# Editing a minibinder against a Listeria methyltransferase

Our target is methylated-DNA--protein-cysteine methyltransferase from Listeria: MLKQTSDSPVGTLFIIIEDAHITKISYDEPTNWEILAGEKGEIAIYQQLLEQLAGYFEGEREVFDLPIFLQGTPFQQRVWQALSEIPYGVVVSYKDIAIAAGSPKAVQAVGQANRANPIPILIPCHRCVKSDGALGGYNGADIDKKQYLLALEKGLRLS

Our starting design is a 64-residue minibinder: MTDEDRELLAEFLKADAKRTELRDKLLDENGDATPKDQEEFAEAFRAFLELGRRRRRRRRRRRR

Computed backbone of the complex, before any changes:
């Protein structure tokens, strides 16, 4: 298991890699957090993640090519899969995702699954917004990160 | 903006309108959507997403 931190324009990222797969990226320090160096294969994936994140935050990379493993309910996995299909610089609504996940009436539950995304940035939950374009009911710190990611993807070099 | 950029934008806006129309039609059925209605939306949604990817790649190359 590898547990590492990385600085980013949206704050410190807390990264977990298990069995050669990225399983978590968190904006908040997990309870009882400790750095774990990881095994050779996990270190290689961590280095690839850092390189791809650097390219993403510089506006040079639009697509991630990294091994991920998502743990969740079948509904959550359908939501996260649908989110994964949203291209860089495109936004869709929670209603779009509810239909794509096979549960057209479940818009509120999609919002909950969106907030439960274990690997933000790589699974682009930030590209899902309310039908009127409003960012949604994230807490203040997470909504600032969402705004940053969306502005980056629109080609706005925030200086 | 090139003529190619204008044509791709027009295709994207048409796909966006189609996606929105089918989504709103599906939701107006009070969520009693048939498998056919869901499949029609899914096709339009995929087309919208693909055109979005094509537009983003073209704008990025143009800026370079």
């Amino acid at each position: 298991m590898l547990k590492q931190t990385s600085d980013s324009p949206v704050g410190t990222l807390f990264i977990i890699i298990e069995d050669a797969h990225i399983t978590k990226i968190s904006y908040d320090e997990p309870t009882n957090w400790e750095i774990l160096a990881g095994e050779k294969g996990e270190i290689a994936i961590y280095q690839q993640l850092l390189e791809q994140l650097a390219g993403y935050f510089e506006g040079e990379r639009e697509v991630f090519d990294l091994p991920i493993f998502l743990q969740g309910t079948p509904f959550q996995q359908r939501v996260w899969q649908a989110l994964s299909e949203i291209p860089y610089g495109v936004v869709v609504s929670y209603k779009d995702i509810a239909i794509a996940a096979g549960s057209p009436k479940a818009v509120q539950a999609v919002g909950q699954a969106n907030r439960a995304n274990p690997i933000p940035i790589l699974i682009p939950c930030h590209r899902c917004v309310k039908s009127d374009g409003a960012l949604g009911g994230y807490n203040g710190a997470d909504i600032d990160k969402k705004q940053y990611l969306l502005a980056l993807e629109k080609g706005l070099r925030l200086s | 903006m090139t003529d190619e950029d204008r044509e791709l934008l027009a295709e994207f806006l048409k796909a966006d309108a189609k996606r929105t129309e089918l989504r709103d039609k599906l939701l107006d059925e009070n969520g009693d959507a048939t498998p056919k209605d869901q499949e029609e939306f899914a096709e339009a949604f995929r087309a919208f997403l693909e055109l979005g990817r094509r537009r983003r790649r073209r704008r990025r190359r143009r800026r370079r």

Every structure and binding effect here is inferred by computation; none has been observed.

The site on the target includes a helical patch, where Lys95 and Asp96 sit beside nonpolar Ile99 and Ala100. Alongside run loops carrying Pro87, Tyr88, Val90 and Val92, and farther out the acidic Glu60 and Glu62. The binder's first helix meets the patch, while its second stretches from there across the loops. We compare each mutant with the parent, meaning the best design so far.

## Phe41Ile and Arg56Tyr

We begin on the binder's second helix. Phe41 rests against the target's Asp96 and Ile99, while Arg56 lies on Tyr88 and hydrogen-bonds to the backbone of Glu153. Together, Phe41Ile and Arg56Tyr leave us with a weaker predicted binder. The mutant cannot be placed reliably, and we cannot separate the two edits.

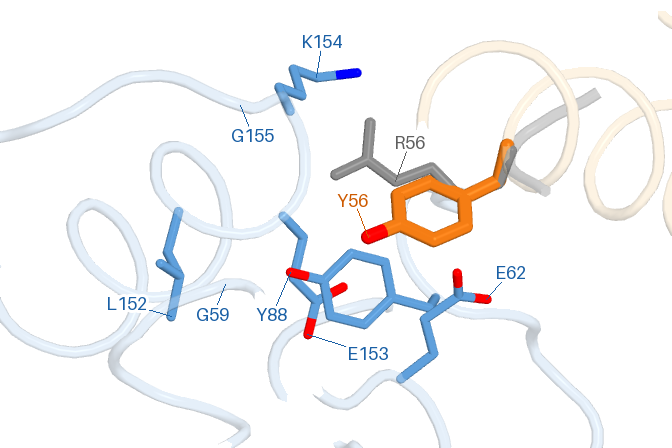
Arg56Tyr near the target's Glu62, Tyr88 and Glu153, with the old side chain gray, the new one orange and target residues blue, as in all close-ups. Here and below, any dashes link polar atoms that lie close in one sampled model; the text counts only contacts that most of the models share.

## Arg23Pro

On the first helix, Arg23 hydrogen-bonds to the target's Ser93, forms a salt bridge with Asp96, and leans on Lys95 and Ile99. We annotate Arg23Pro as affinity-reducing in the prediction. No trustworthy pose emerges. Proline cannot supply those polar interactions and, lacking a backbone NH, may also disturb the helix.

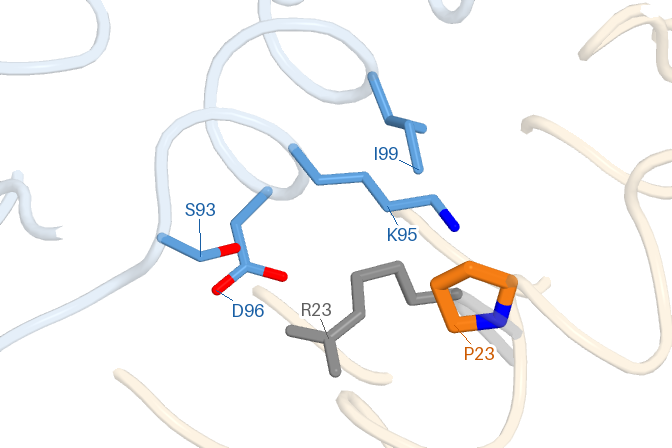
Arg23Pro beside the target's Ser93, Lys95, Asp96 and Ile99.

## Phe48Met

Phe48, on the second helix, sits against the target's Val90. When Phe48Met is introduced into the parent, predicted binding declines. The placement is uncertain, but a flexible chain may cover valine less well than a broad, rigid ring.

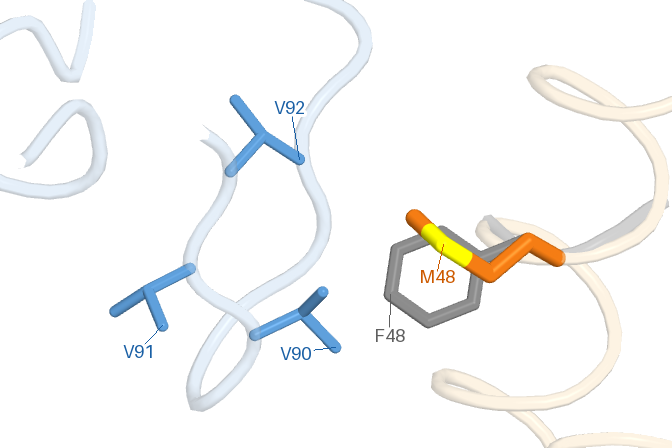
Phe48Met beside the target's Val90, Val91 and Val92.

## Phe48Leu

Now the same ring on Val90 gives way to a branched side chain. The model suggests that Phe48Leu leaves affinity lower than before. Again we have no dependable pose. Since methionine and leucine are both nonpolar, size or shape probably matters too.

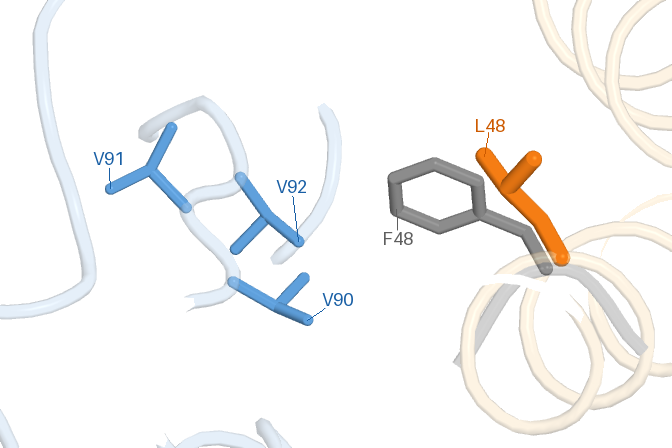
Phe48Leu facing the target's Val90, Val91 and Val92.

## Arg59Ala

The binder's Arg59 lies in the arginine-rich end of the second helix and makes no lasting contact with the target. Arg59Ala is a predicted improvement for binding, and this mutant becomes the parent. Alanine makes no lasting contact either, so contacts here offer no explanation. It may steady the helix by relieving crowded positive charge.

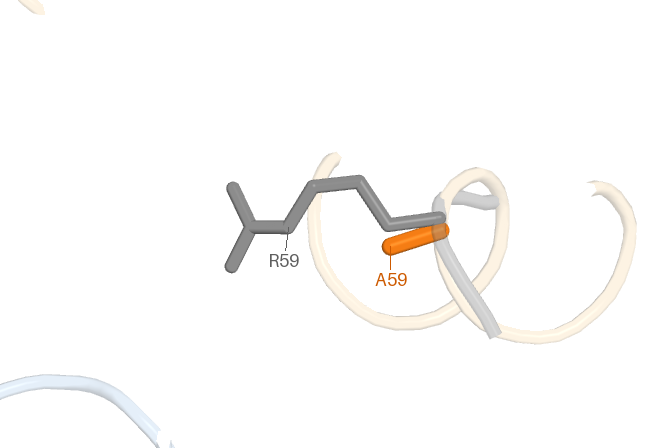
Arg59Ala, with no target residue near enough to draw.

## Arg19Tyr, Arg23Tyr, Leu26Lys and Arg56His

The binder's Arg19 and Arg23 both pair with the target's Asp96, and Leu26 touches Ile99 and Pro104. In this parent, Arg56 lies on Tyr88 and pairs with Glu62. Arg19Tyr, Arg23Tyr, Leu26Lys and Arg56His leave an about equally good predicted binder, so the parent stays.

The binder shifts, and those salt bridges disappear. Tyr19 meets the target's Ile99, Tyr23 meets Lys95 and Pro104, and His56 meets Tyr88 and Gly89, while Lys26 finds no steady partner. The binder's Asp32 gains polar contacts with Arg78 and Ser103, but its Phe48 leaves Val90. Gains and losses may roughly cancel.

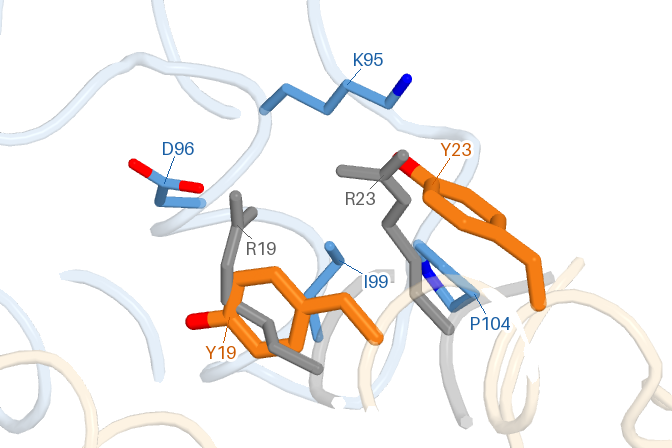
Arg23Tyr and Arg19Tyr near the target's Lys95, Asp96, Ile99 and Pro104, with the old binder laid onto the new pose.

## Phe48Glu

We return to the binder's Phe48 and its contact with the target's Val90. The computed annotation for Phe48Glu is strongly affinity-reducing. No reliable pose is found. Glutamate probably pays twice, losing the ring and putting a charge against a nonpolar surface.

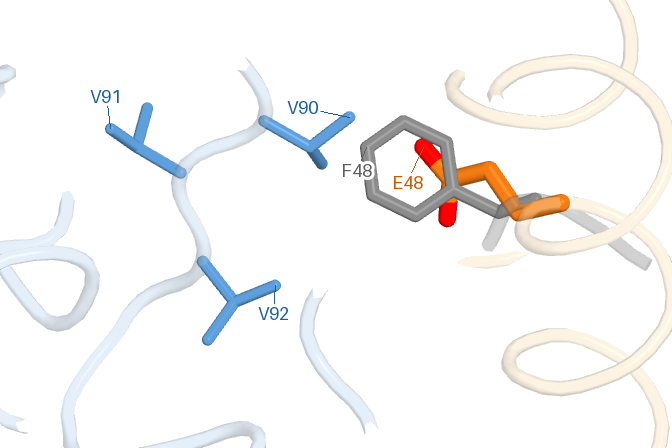
Phe48Glu near the target's Val90, Val91 and Val92, with the mutant laid onto the parent's pose.

## Phe45Met

One turn back, the binder's Phe45 nestles against the target's Val92, Asp96 and Ala100. With Phe45Met in the parent, predicted binding declines sharply. The complex is left uncertain. Perhaps methionine cannot fill the space between loop and helix as the ring does.

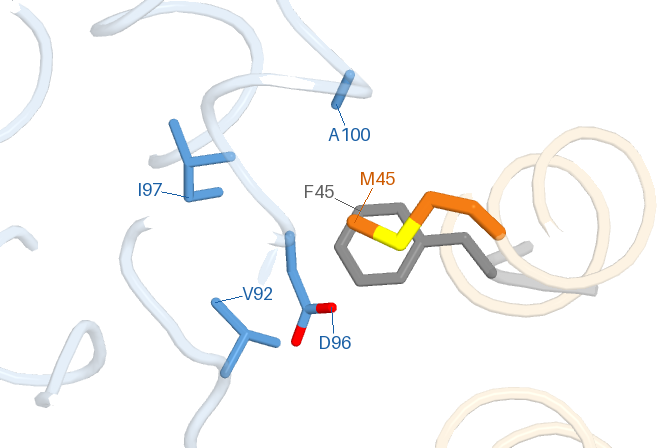
Phe45Met among the target's Val92, Asp96, Ile97 and Ala100.

## Phe41Tyr

Next we add a hydroxyl to the binder's Phe41, which rests on the target's Asp96 and Ile99. The model puts affinity after Phe41Tyr lower than before. Tyrosine keeps Ile99 and hydrogen-bonds to Asp96, but the binder's Phe45 loses Ala100. The new bond apparently fails to repay the disturbed packing.

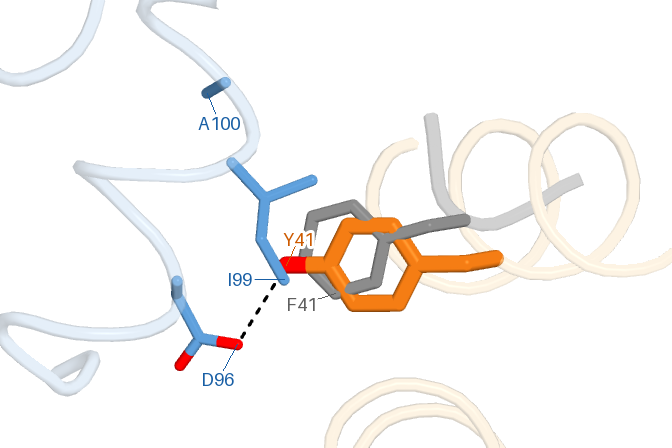
Phe41Tyr beside the target's Asp96, Ile99 and Ala100.

## Arg56His

The binder's Arg56 touches the target's Tyr88 and forms a salt bridge with Glu62. Introduced alone, Arg56His is a large predicted improvement for binding, and we carry it forward.

Histidine gives up the salt bridge and settles against Tyr88 and Gly89. The binder's Gln38 gains a hydrogen bond to the backbone of Ile99, although its Phe48 loses Val90, and its Leu49 and Arg53 lose Glu85. A compact residue may suit this loop better, but the contacts hardly explain so large a gain. Earlier, the three accompanying edits seem collectively to have cancelled this benefit.

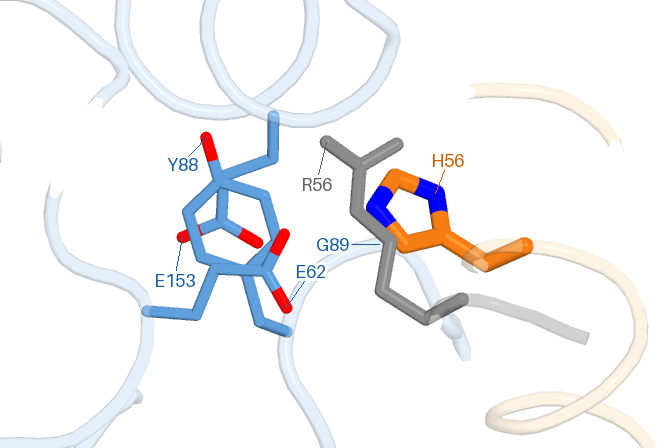
Arg56His near the target's Glu62, Tyr88, Gly89 and Glu153.

## Leu26Ile, Gln38Ile, His56Ser and Arg60Leu

The binder's Leu26 touches the target's Ile99, Gln38 bonds to that residue's backbone, and His56 lies on Tyr88 and Gly89. Its Arg60 pairs with Glu62 and bonds to the backbone of Gly59. Leu26Ile, Gln38Ile, His56Ser and Arg60Leu give a stronger predicted binder, and all four enter the parent.

Ile26 reaches the target's Ile99 and Pro104, which Ile38 only grazes. Ser56 hydrogen-bonds to the backbone of Tyr88, and Leu60 lies against Tyr88 and Glu62. A closer fit around Tyr88 is plausible, but no single edit can take the credit.

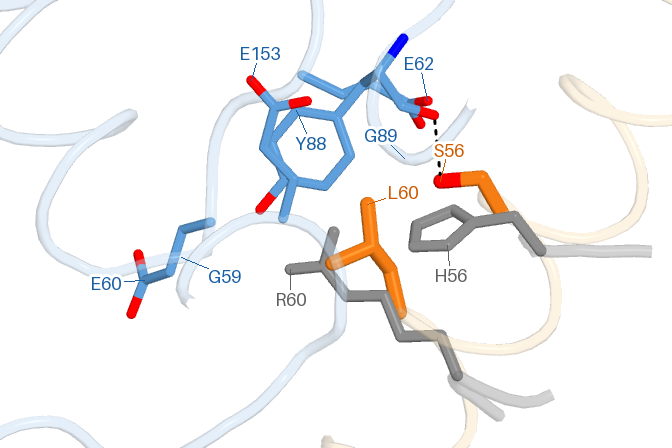
Arg60Leu and His56Ser near the target's Gly59, Glu62, Tyr88 and Gly89.

## Arg19Ser, Ile26Tyr, Gly52Val and Arg57Asn

The binder's Arg19 pairs with the target's Asp96, and Ile26 covers Ile99 and Pro104. Gly52 just brushes Val90, as Arg57 does Glu62. Together, Arg19Ser, Ile26Tyr, Gly52Val and Arg57Asn are predicted to be strongly affinity-reducing. We get no credible placement. Losing the salt bridge could matter, as could added bulk at binder positions 26 and 52.

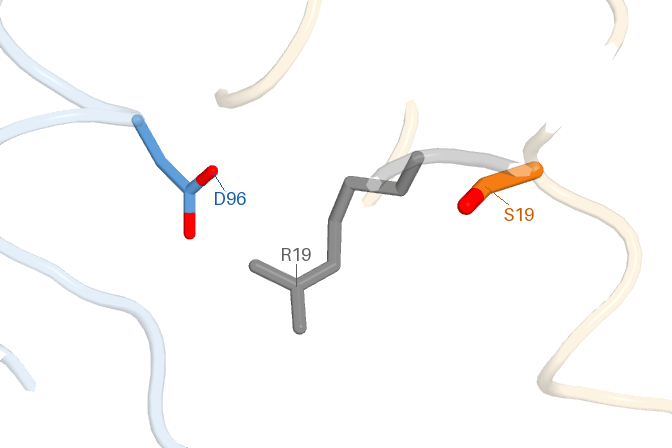
Arg19Ser near the target's Asp96, with the mutant laid onto the parent's pose.

## Arg19Val, Ile26Leu, Phe41Ile and Leu49Glu

Here the binder's Arg19, Ile26 and Phe41 gather around the target's Asp96 and Ile99, while Leu49 rests on Pro87. When Arg19Val, Ile26Leu, Phe41Ile and Leu49Glu enter the parent, predicted binding falls steeply. The pose is unresolved. Possible causes include the lost charge, the lost ring, and a glutamate placed near the target's Pro87 and acidic Glu85.

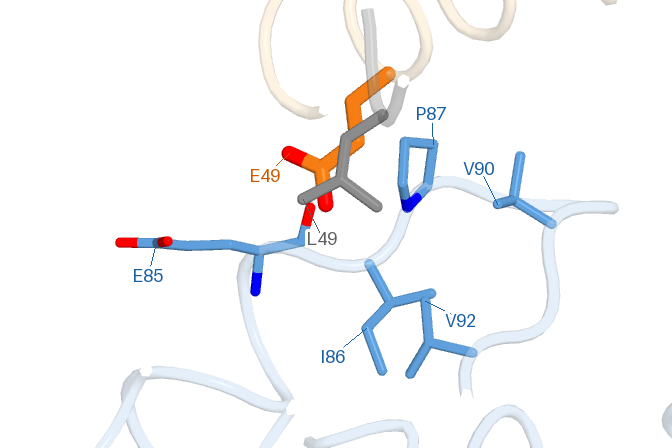
Leu49Glu near the target's Glu85, Pro87 and Val90, with the mutant laid onto the parent's pose.

## Phe45Val

The binder's Phe45 still spans the target's Val92, Asp96 and Ala100. The model suggests that Phe45Val leaves affinity far lower than before, with no convincing pose. Valine is short and less comfortable in a helix. Since methionine also fares badly, the missing aromatic bulk is the likelier common cause.

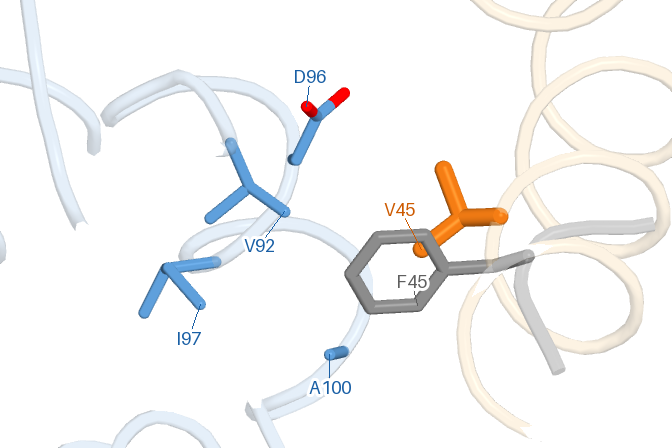
Phe45Val facing the target's Val92, Asp96, Ile97 and Ala100.

## Arg23Lys, Leu27Ile, Phe41Tyr and Arg53Tyr

The binder's Arg23 engages the target's Ser93 and Asp96, and Leu27 touches Lys95, Ile99 and Pro104. Phe41 rests on Asp96 and Ile99, and Arg53 on Pro87. Arg23Lys, Leu27Ile, Phe41Tyr and Arg53Tyr are a major predicted setback for binding.

Lys23 and Ile27 preserve most of the old contacts, and Tyr53 adds a hydrogen bond to the target's Glu62. However, the binder's Ser56 loses its bond to Tyr88. Tyr41 again bonds to Asp96 while Phe45 loses Ala100, which makes it a suspect, though the other edits may share the cost.

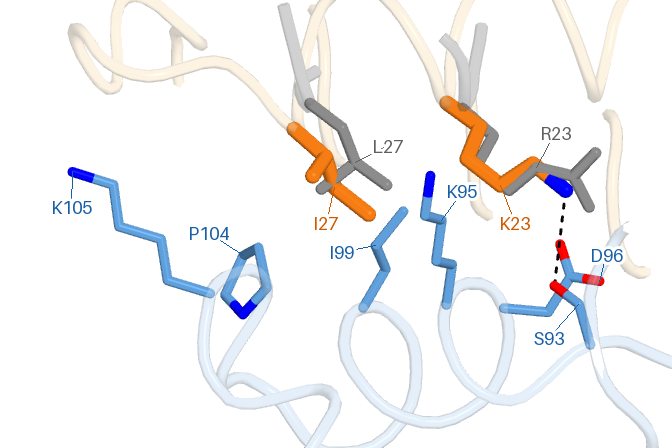
Arg23Lys and Leu27Ile near the target's Ser93, Lys95, Asp96, Ile99 and Pro104.

## Phe41Ala and Leu49Ala

We now trim the binder's Phe41, on the target's Asp96 and Ile99, and Leu49, on Pro87. Phe41Ala and Leu49Ala leave a much weaker predicted binder. Ala41 scarcely reaches Ile99, and Ala49 touches Glu85 instead of Pro87. The binder shifts, and its Arg23 loses Ser93 and Lys95. The larger side chains probably help seat both helices.

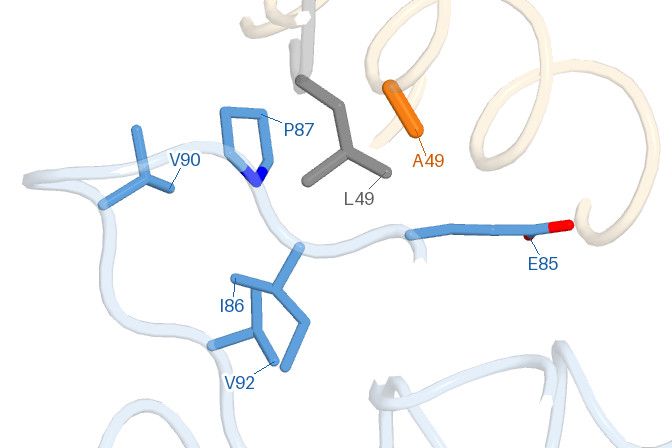
Leu49Ala near the target's Glu85, Pro87 and Val90.

## Arg19Lys and Leu27Met

On the first helix, Arg19 pairs with the target's Asp96, and Leu27 touches Lys95, Ile99 and Pro104. We annotate Arg19Lys with Leu27Met as affinity-enhancing in the prediction, and keep both.

Lys19 preserves the salt bridge, while Met27 keeps leucine's partners and extends to the target's Val107. The binder's Asp32 also gains a salt bridge with Lys105, and its Leu49 regains Glu85. Methionine's reach may help, although neither edit is tested alone.

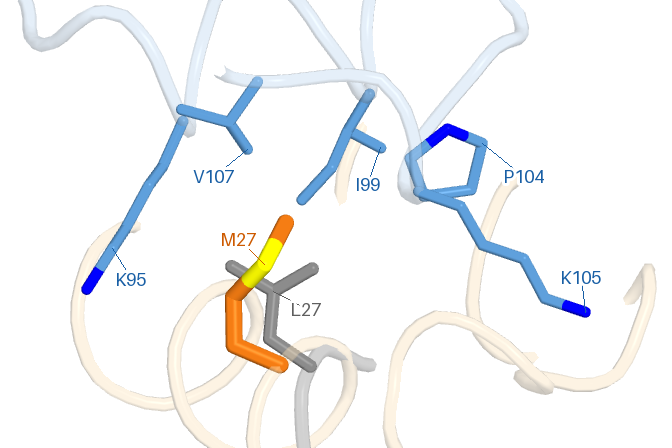
Leu27Met among the target's Lys95, Ile99, Pro104, Lys105 and Val107.

## What this target wants

The best design overall carries Arg19Lys, Leu26Ile, Leu27Met, Gln38Ile, Arg56Ser (by way of histidine), Arg59Ala and Arg60Leu. It is predicted to bind far better than the start, with a confidently modelled interface.

Its sequence is: MTDEDRELLAEFLKADAKKTELRDKIMDENGDATPKDIEEFAEAFRAFLELGRRRSRRALRRRR

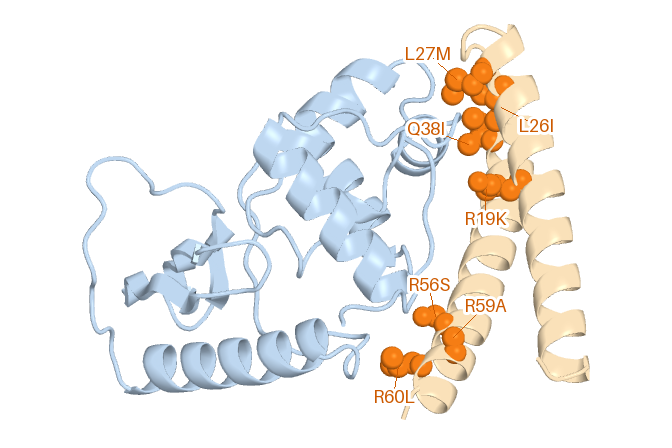
The whole final complex, with the target pale blue, the binder pale orange and side chains that differ from the start as orange spheres.

The predictions favor phenylalanine at binder positions 41, 45 and 48, covering the target's Ile99, Ala100, Val92 and Val90, with Leu49 on Pro87. Around the target's Asp96 they favor positive charge, from the binder's Lys19 and Arg23, although a shifted pose manages without it. Nonpolar Ile26 and Met27 cover the neighboring surface around the target's Ile99.

At the target's Tyr88 loop, the predictions favor something more compact than arginine at binder position 56: histidine, or serine in the company of Leu60 and the other edits made with it. Alanine is preferred to arginine at binder position 59, away from the interface.

They argue against proline at binder position 23, nonaromatic replacements at 45 or 48, and especially a negative charge at 48. They also discourage trading packing for a hydrogen bond, as tyrosine does at binder position 41.